Nanobody variants against a gammaproteobacterial orphan protein

The target was an orphan protein from Gammaproteobacteria: MITDITYQFESHTQASRFINELQHWDKQSVKAKLFAKSSMVKVSYEFDGKGFDYTCSDLDDLASAHKGAEY

The starting nanobody, numbered sequentially rather than by an antibody scheme, was: EVQLVESGGGVVQPGGSLRLSCAASGSTSSIKRMYWYRQAAGIERELIATINRIGRATYVDSVKGRFTISRDNSENTMYLQMNSLRAEDTGLYYCAASVSSDGGTTPYWGQGTLVTVSS

Predicted structure:
Amino acid sequence: MITDITYQFESHTQASRFINELQHWDKQSVKAKLFAKSSMVKVSYEFDGKGFDYTCSDLDDLASAHKGAEY
Amino acid sequence: EVQLVESGGGVVQPGGSLRLSCAASGSTSSIKRMYWYRQAAGIERELIATINRIGRATYVDSVKGRFTISRDNSENTMYLQMNSLRAEDTGLYYCAASVSSDGGTTPYWGQGTLVTVSS
């Protein structure tokens, strides 16, 4: 299934740092969109539905490291 | 620590409805997302629906339009309303939650509640 997650950050700068780090992620094809002049990032990826979704867990942890939280 | 307990499973005829509940206890403020999985005989446990902290839901195609996930954060309970049930929906239904901690986000699982759809 396609999973979409939106994260709210405290600043545009923190959101940009999050996206920049995602561009260097090597585990799977994750797509991200920064809304213009906003502190929000929408992340999209495919999950096969089997077992626990650790990609979601890793994304949540990375967002938190940049002071983001799921919107 | 988080504990999850499912209830509401039972036997129902095709086309019928059931409402499952998942009661969470323990460190419930650390719960980020909640999930419903199901496991049919001879098949791996599969995700069917997820709901985030603010109530936004995602479904697999096979249950879209028939199942509705919801969440009451004041009662620490998640629900799955299952309508238009089919024989293929028969299985053990598990609640799961992603829980944040010092070492990152980890899963917790319930024990499952059985749903049988047969005539």
């Amino acid at each position: 299934m396609i999973t979409d997650i939106t994260y709210q950050f405290e600043s545009h700068t923190q959101a940009s740092r999050f996206i920049n780090e995602l561009q260097h992620w090597d585990k799977q094809s994750v797509k991200a969109k920064l809304f213009a002049k906003s502190s929000m990032v929408k992340v999209s990826y495919e999950f096969d539905g089997k077992g626990f979704d650790y990609t979601c867990s890793d994304l949540d942890d990375l967002a938190s490291a940049h002071k983001g939280a799921e919107y | 620590e988080v504990q999850l307990v499912e209830s509401g499973g039972g036997v129902v005829q095709p086309g019928g409805s059931l409402r499952l509940s998942c009661a969470a206890s323990g460190s419930t403020s650390s719960i980020k997302r909640m999930y419903w999985y199901r496991q049919a005989a001879g098949i791996e446990r599969e995700l069917i629906a997820t709901i985030n902290r603010i109530g936004r839901a995602t479904y697999v195609d096979s249950v879209k339009g028939r199942f509705t996930i919801s969440r009451d954060n004041s009662e620490n309970t998640m629900y799955l309303q299952m309508n238009s049930l089919r024989a293929e929906d028969t299985g053990l239904y598990y609640c799961a939650a992603s829980v944040s901690s010092d070492g990152g986000t980890t899963p917790y699982w319930g024990q499952g509640t059985l749903v049988t759809v047969s005539s």

Every structure and every effect on binding described here came from computation, not from experiment.

Following K32N+I54V, written here as K32->N + I54->V, the complex showed impaired predicted binding. The binder's K32 in CDR1 had rested against target D60, and its I54 in CDR2 against target Y71. The variant could not be placed reliably on the target, so its contacts offered no explanation. The starting design was kept.

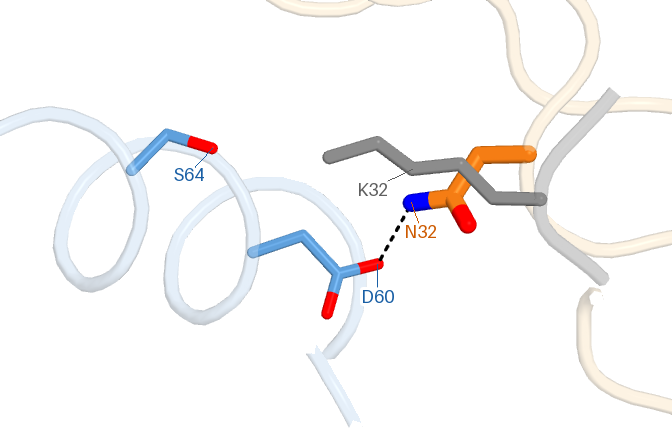
K32->N near target D60 and S64, with the old side chain in gray, the new one in orange and target residues in blue. Each close-up shows one of several predicted models, with close polar atoms joined by dashes; only those that persist from model to model count as bonds in the text.

R56->G + T105->Y was predicted to impair binding. Binder R56 had no stable partner, but T105 in CDR3 had touched target S57 and hydrogen-bonded to target D61. Tyrosine may have been too bulky there, although the modelled complex was too uncertain to blame either substitution. Both were dropped.

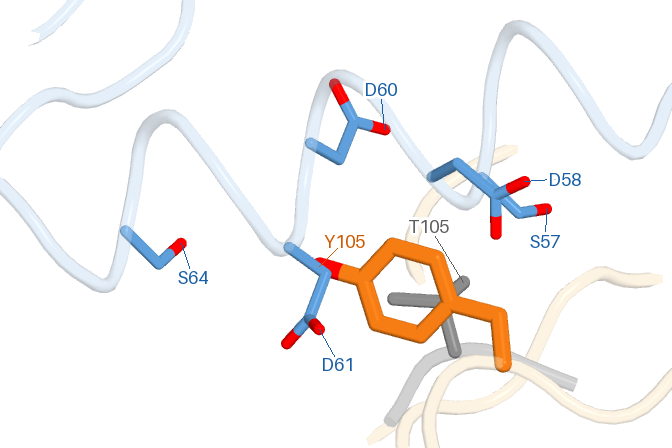
T105->Y beside target S57, D58, D60 and D61.

With R33->H + N52->L, the binder's predicted hold tightened. R33 had formed salt bridges with target D60 and E70, whereas histidine lay against target C56, S57 and D60 and hydrogen-bonded to E70. Leucine still touched target E70 but lacked asparagine's hydrogen bond. Binder K32 gained salt bridges to target D60 and D61, and binder Y37 bonded to the target's D53 backbone, perhaps outweighing the bonds that binder T105 lost to D61. This became the best design so far.

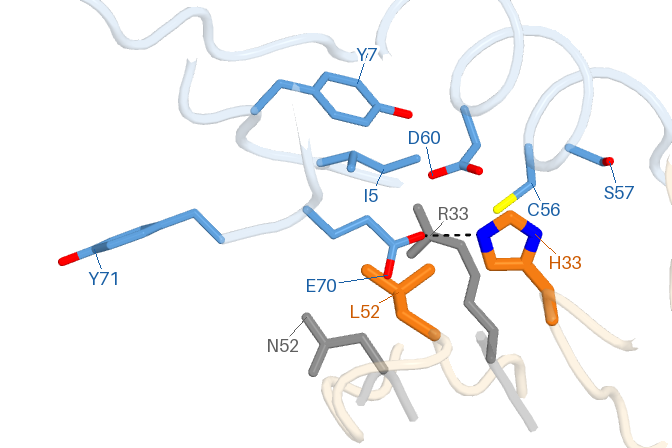
R33->H + N52->L among target C56, S57, D60 and E70.

Following H33->R + I54->R, the modelled complex showed greatly impaired binding. The variant removed both the histidine ring and an isoleucine that had leaned on target E70 and Y71. With no trustworthy structure, the cause stayed unclear, but extra positive charge was evidently not enough for this acidic surface. Neither substitution was kept.

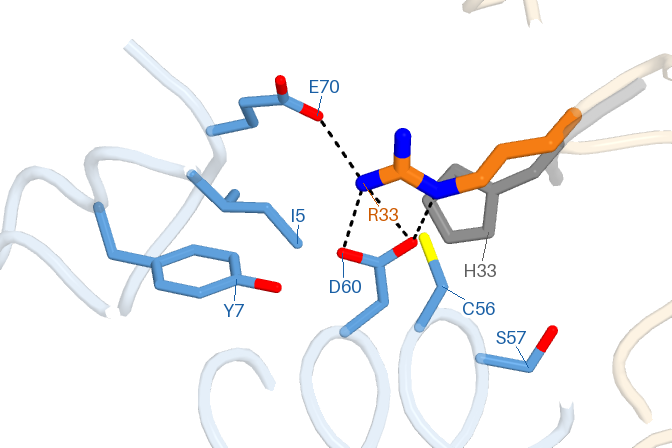
H33->R with target C56, S57, D60 and E70.

H33->Y improved predicted binding. Like histidine, tyrosine lay against target C56, S57 and D60 and hydrogen-bonded to target E70. Around it, binder Y35 reached target C56, and binder R53 and the I54 backbone engaged E70, although CDR3 lost hydrogen bonds to target D58 and D61. The larger ring may have seated the binder better against the target's helix. Y33 was carried forward.

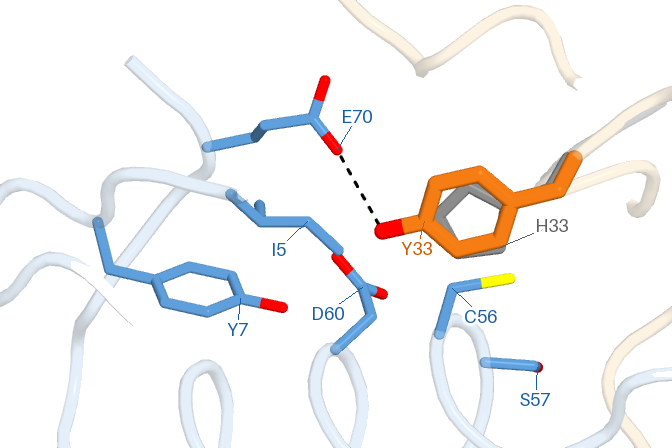
H33->Y with target C56, S57, D60 and E70.

With R53->G + T105->R, the computed hold loosened sharply. Glycine kept a backbone hydrogen bond to target E70 but gave up R53's salt bridge to target D60. R105 made a salt bridge to target D58 in place of threonine's contacts with target Y54 and S57, and binder Y33 lost its bond to E70. The new charge pair apparently could not cover these losses, and the variant was set aside.

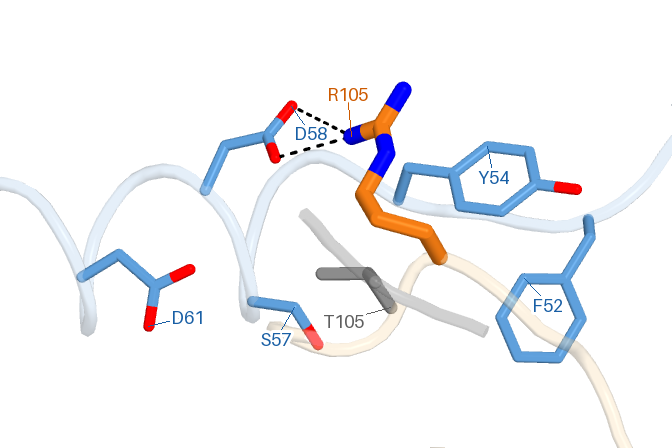
T105->R near target Y54, S57 and D58.

Following Y33->V + R56->M, predicted binding was weaker. Valine still met target C56 and S57 but reached neither D60 nor E70, and binder R53 also let go of target E70. Methionine, like the arginine it replaced, only grazed the target. The missing ring seemed the likelier cause, though the pair did not isolate it, and the Y33 design stayed ahead.

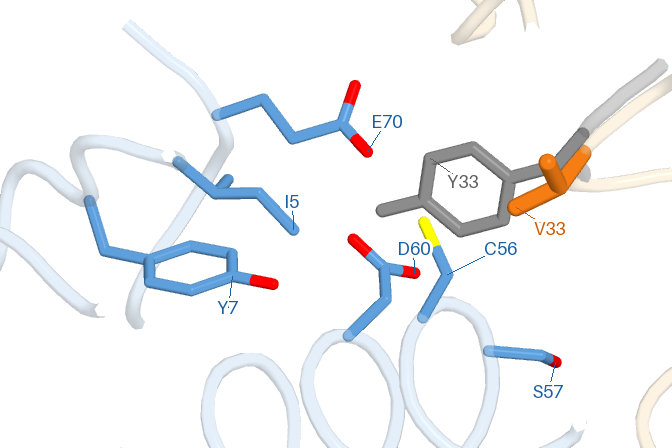
Y33->V with target C56, S57, D60 and E70.

T50->N made essentially no difference to predicted binding. Threonine had only brushed target M1, while asparagine settled against it and hydrogen-bonded to target T3. A polar group gives up water to form such a bond, which may be why the extra contact brought no clear benefit. T50 was retained.

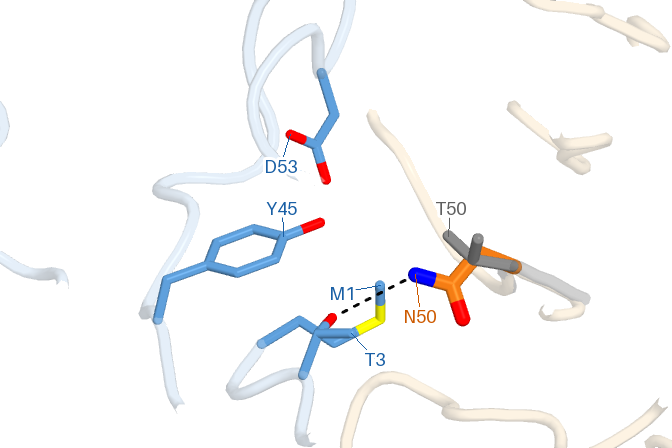
T50->N beside target M1 and T3.

With Y33->F + P107->I, the modelled grip became much looser. Phenylalanine preserved the ring contacts but had no hydroxyl to offer target E70. Isoleucine touched target F52 and Y54 as proline had, yet the binder's Y35 and L47 lost hydrogen bonds to the target backbone at D53 and G49. Either the missing hydroxyl or the loss of proline's rigidity could have been responsible, and both substitutions were discarded.

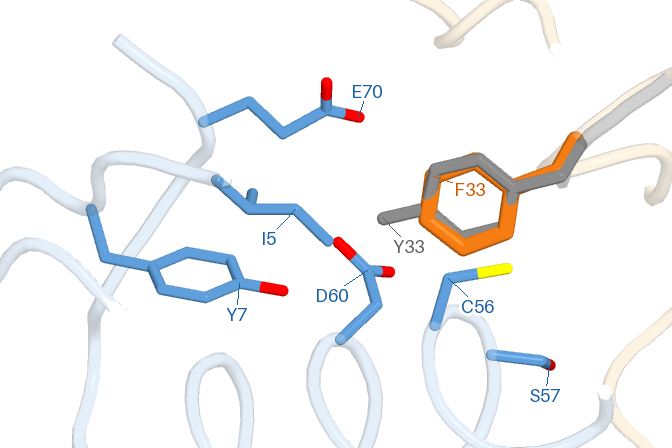
Y33->F with target C56, S57, D60 and E70.

Following L52->H + Y59->F, the complex showed poorer computed binding. Histidine exchanged leucine's contact with target I5 for a hydrogen bond to target D60, while binder position 59 remained at the fringe near target M1. Binder R56 gained a salt bridge to target E70, but binder K32 lost its own to D60, suggesting that histidine competed for that carboxylate. The best design so far was unchanged.

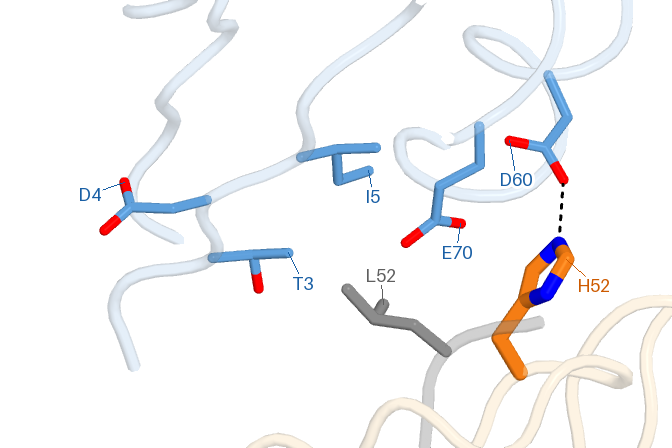
L52->H near target I5, D60 and E70.

R53->N + S98->N was predicted to impair binding severely. N98 kept serine's contact with target F52 and added a hydrogen bond to target S57. N53, however, lost the salt bridge to target D60 and hardly reached target E70, which also lost its bond to the binder's I54 backbone. Removing R53 was a plausible cause, though again it had not been changed alone. Neither substitution went forward.

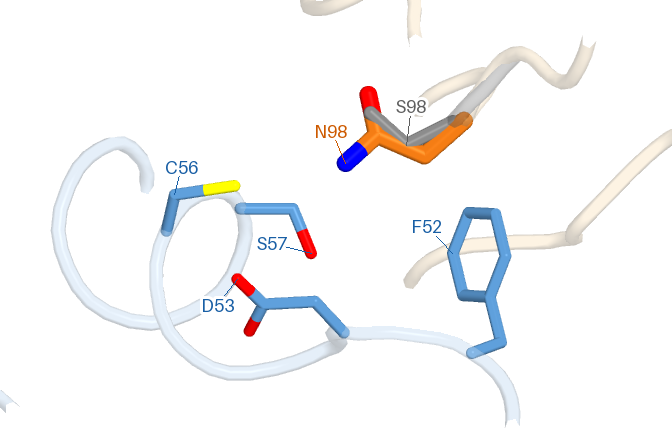
S98->N beside target F52 and S57.

With R56->Q, the predicted hold stayed about the same. Arginine had skimmed target D4, T6 and Y71, and glutamine made a hydrogen bond to the backbone of target D4. This peripheral position appeared not to need its charge. The best design so far remained as it was.

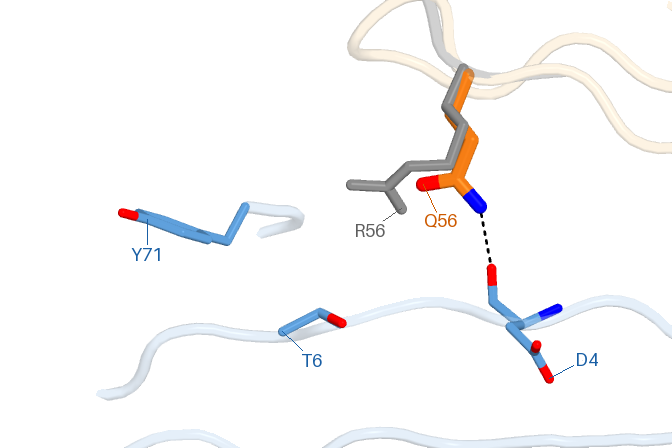
R56->Q near target D4, T6 and Y71.

Following L52->D + T105->F, modelled binding fell steeply. Aspartate gave up leucine's contact with target I5 and put a negative charge beside target E70, where repulsion would be expected. Phenylalanine touched target S57 but not Y54, and the binder's K32 and Y33 both lost close contacts with target D60. The share of each substitution was unclear, and both were dropped.

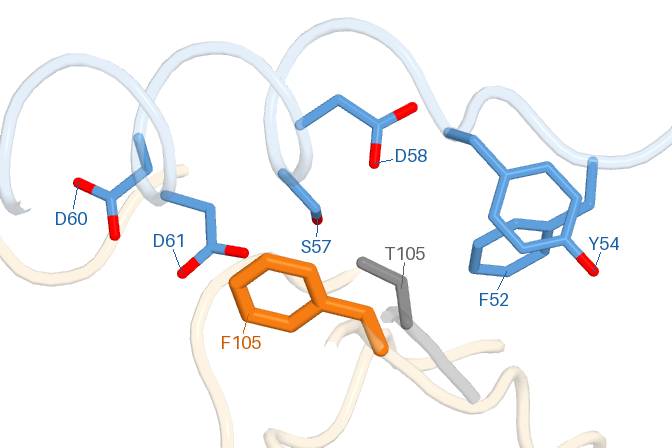
T105->F near target Y54, S57, D58 and D61.

Y33->T greatly impaired predicted binding and was not kept. Of tyrosine's partners on the target, threonine retained only C56, losing S57, D60 and E70. Binder R53 also lost its links to target D60 and E70. Because this substitution stood alone, it gave direct evidence for Y33, whose ring probably both covered the helix and supported neighboring contacts.

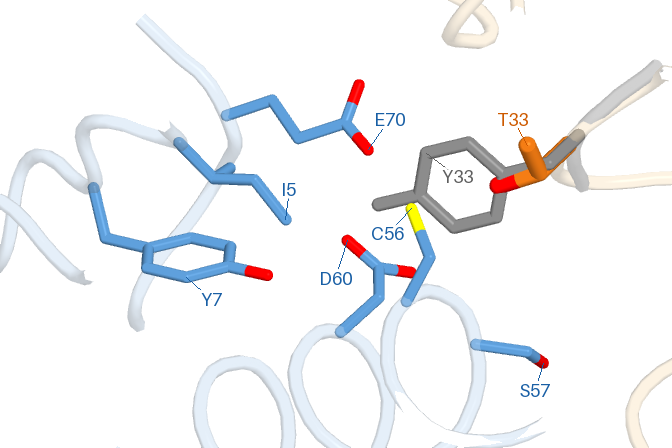
Y33->T with target C56, S57, D60 and E70.

With K32->S, the computed hold was largely unchanged. Lysine's salt bridges to target D60 and D61 disappeared, as did its bond to the target's S57 backbone, and serine made only glancing contact. Binder S100 gained a hydrogen bond to target S57. That may have compensated, or the salt bridges may have been worth little to begin with. K32 stayed.

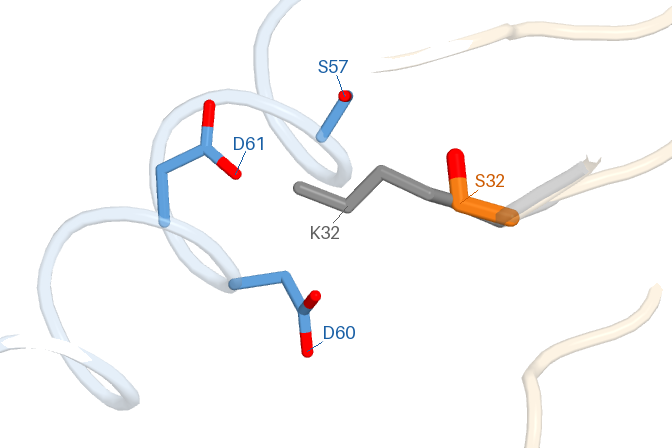
K32->S beside target S57, D60 and D61.

Following L52->Y, the complex showed far weaker predicted binding. Leucine had rested on target I5, whereas tyrosine pressed against target E70, and the binder's Y33, R53 and I54 all lost their hydrogen bonds to that glutamate. The large ring seemed to crowd a polar site, and the variant was set aside.

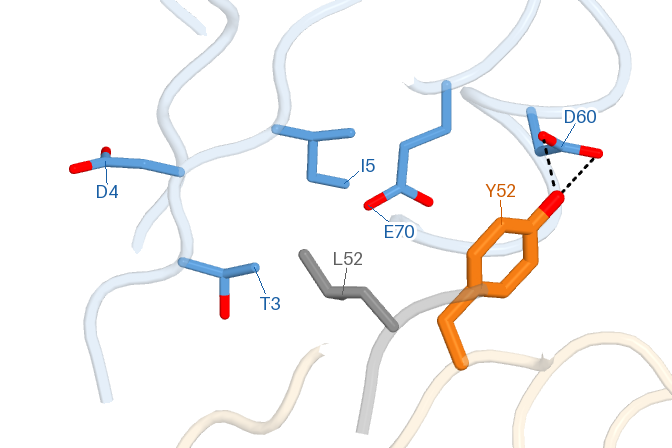
L52->Y near target I5, D60 and E70.

L52->S + R56->Q was predicted to improve binding. Serine traded the contact with target I5 for a hydrogen bond to target E70, while glutamine stayed at the margin. Binder Y33 lost its bond to E70 and its contact with target D60, but binder S100 and T105 gained hydrogen bonds along the target helix at S57, D58 and D61. Since R56->Q alone had been neutral, serine was the likelier source of the gain. Both substitutions entered the best design so far.

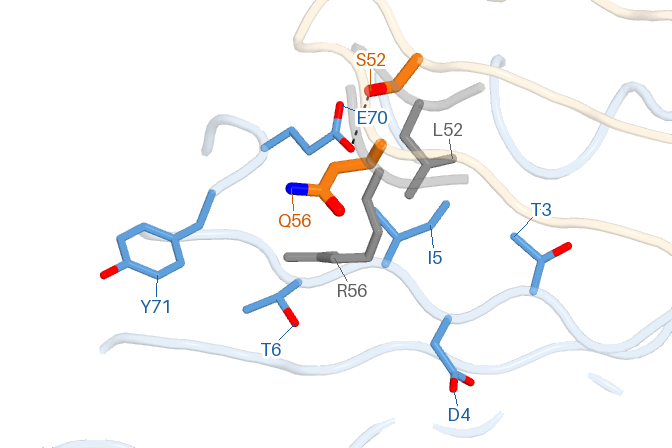
L52->S + R56->Q among target D4, I5, E70 and Y71.

With S52->D + S98->G, the modelled hold loosened greatly. Aspartate replaced serine's hydrogen bond to target E70 with a nearby like charge, and binder I54 came away from target E70 and Y71. Glycine lost the bond to target S57 and most of the contact with target F52. Repulsion and lost contacts may both have contributed, and both serines were retained.

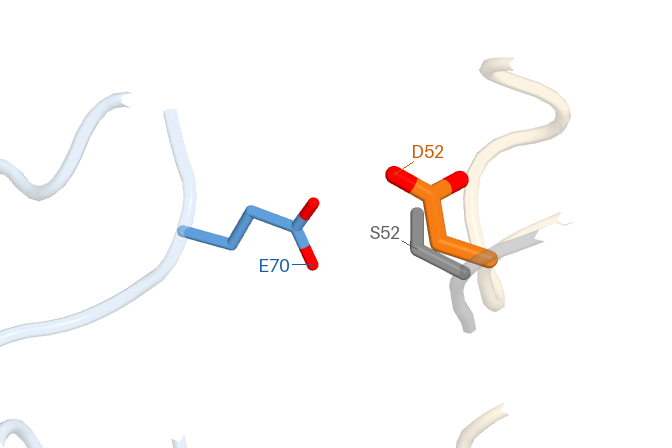
S52->D beside target E70.

Following T50->V + S98->I, predicted binding declined. Valine sat more closely against target M1, and isoleucine spread across target F52, Y54 and S57 without serine's hydrogen bond. Meanwhile, the binder's Y37 lost close contact with target G51, and its L47 lost the backbone bond to target G49. The added bulk may have nudged the framework off this target loop. Neither substitution was adopted.

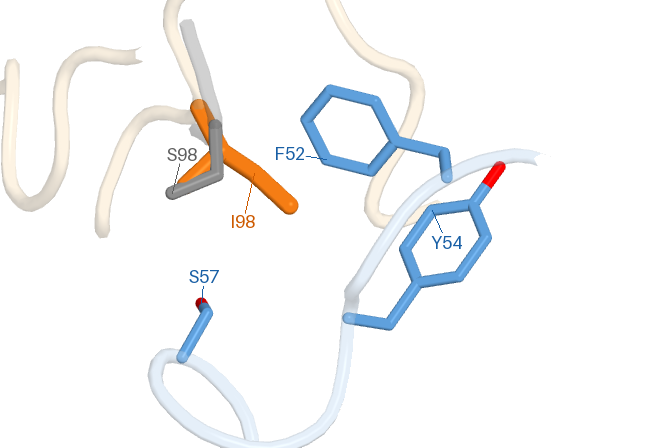
S98->I near target F52, Y54 and S57.

The best design overall carried R33->Y + N52->S + R56->Q and was predicted to bind far better than the start, with a confidently modelled interface: EVQLVESGGGVVQPGGSLRLSCAASGSTSSIKYMYWYRQAAGIERELIATISRIGQATYVDSVKGRFTISRDNSENTMYLQMNSLRAEDTGLYYCAASVSSDGGTTPYWGQGTLVTVSS

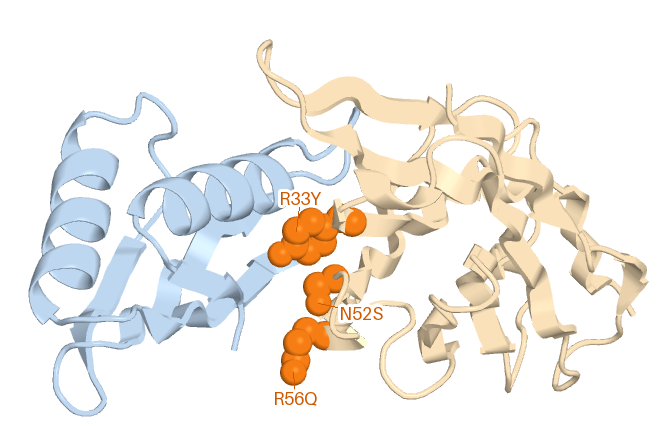
The whole final complex, with the target in pale blue, the binder in pale orange and side chains that differ from the start as orange spheres.

Against this target, the predictions favored a tyrosine at binder position 33, lying across target C56 and S57, and a small, uncharged hydrogen-bond donor, serine, at position 52 facing target E70. They also favored keeping binder R53 and I54, although these were only ever changed alongside other residues. In CDR3, the small polar S98, S100 and T105 bonded to the target helix at S57, D58 and D61. The binder's Y35, P107 and W109 supplied rings around target F52, while its Y35, Y37 and L47 held the target backbone between G49 and D53. Binder positions 32, 50 and 56 each tolerated a neutral polar replacement.

The predictions disfavored a short, branched side chain at binder position 33 and a bulky ring at 52. Paired substitutions also argued, less directly, against an acid beside target E70 and against larger residues at binder positions 98, 105 and 107. An extra salt bridge or hydrogen bond was no guarantee of better predicted binding, and the favored side chains were those that fit while leaving the hold on the target's loop intact.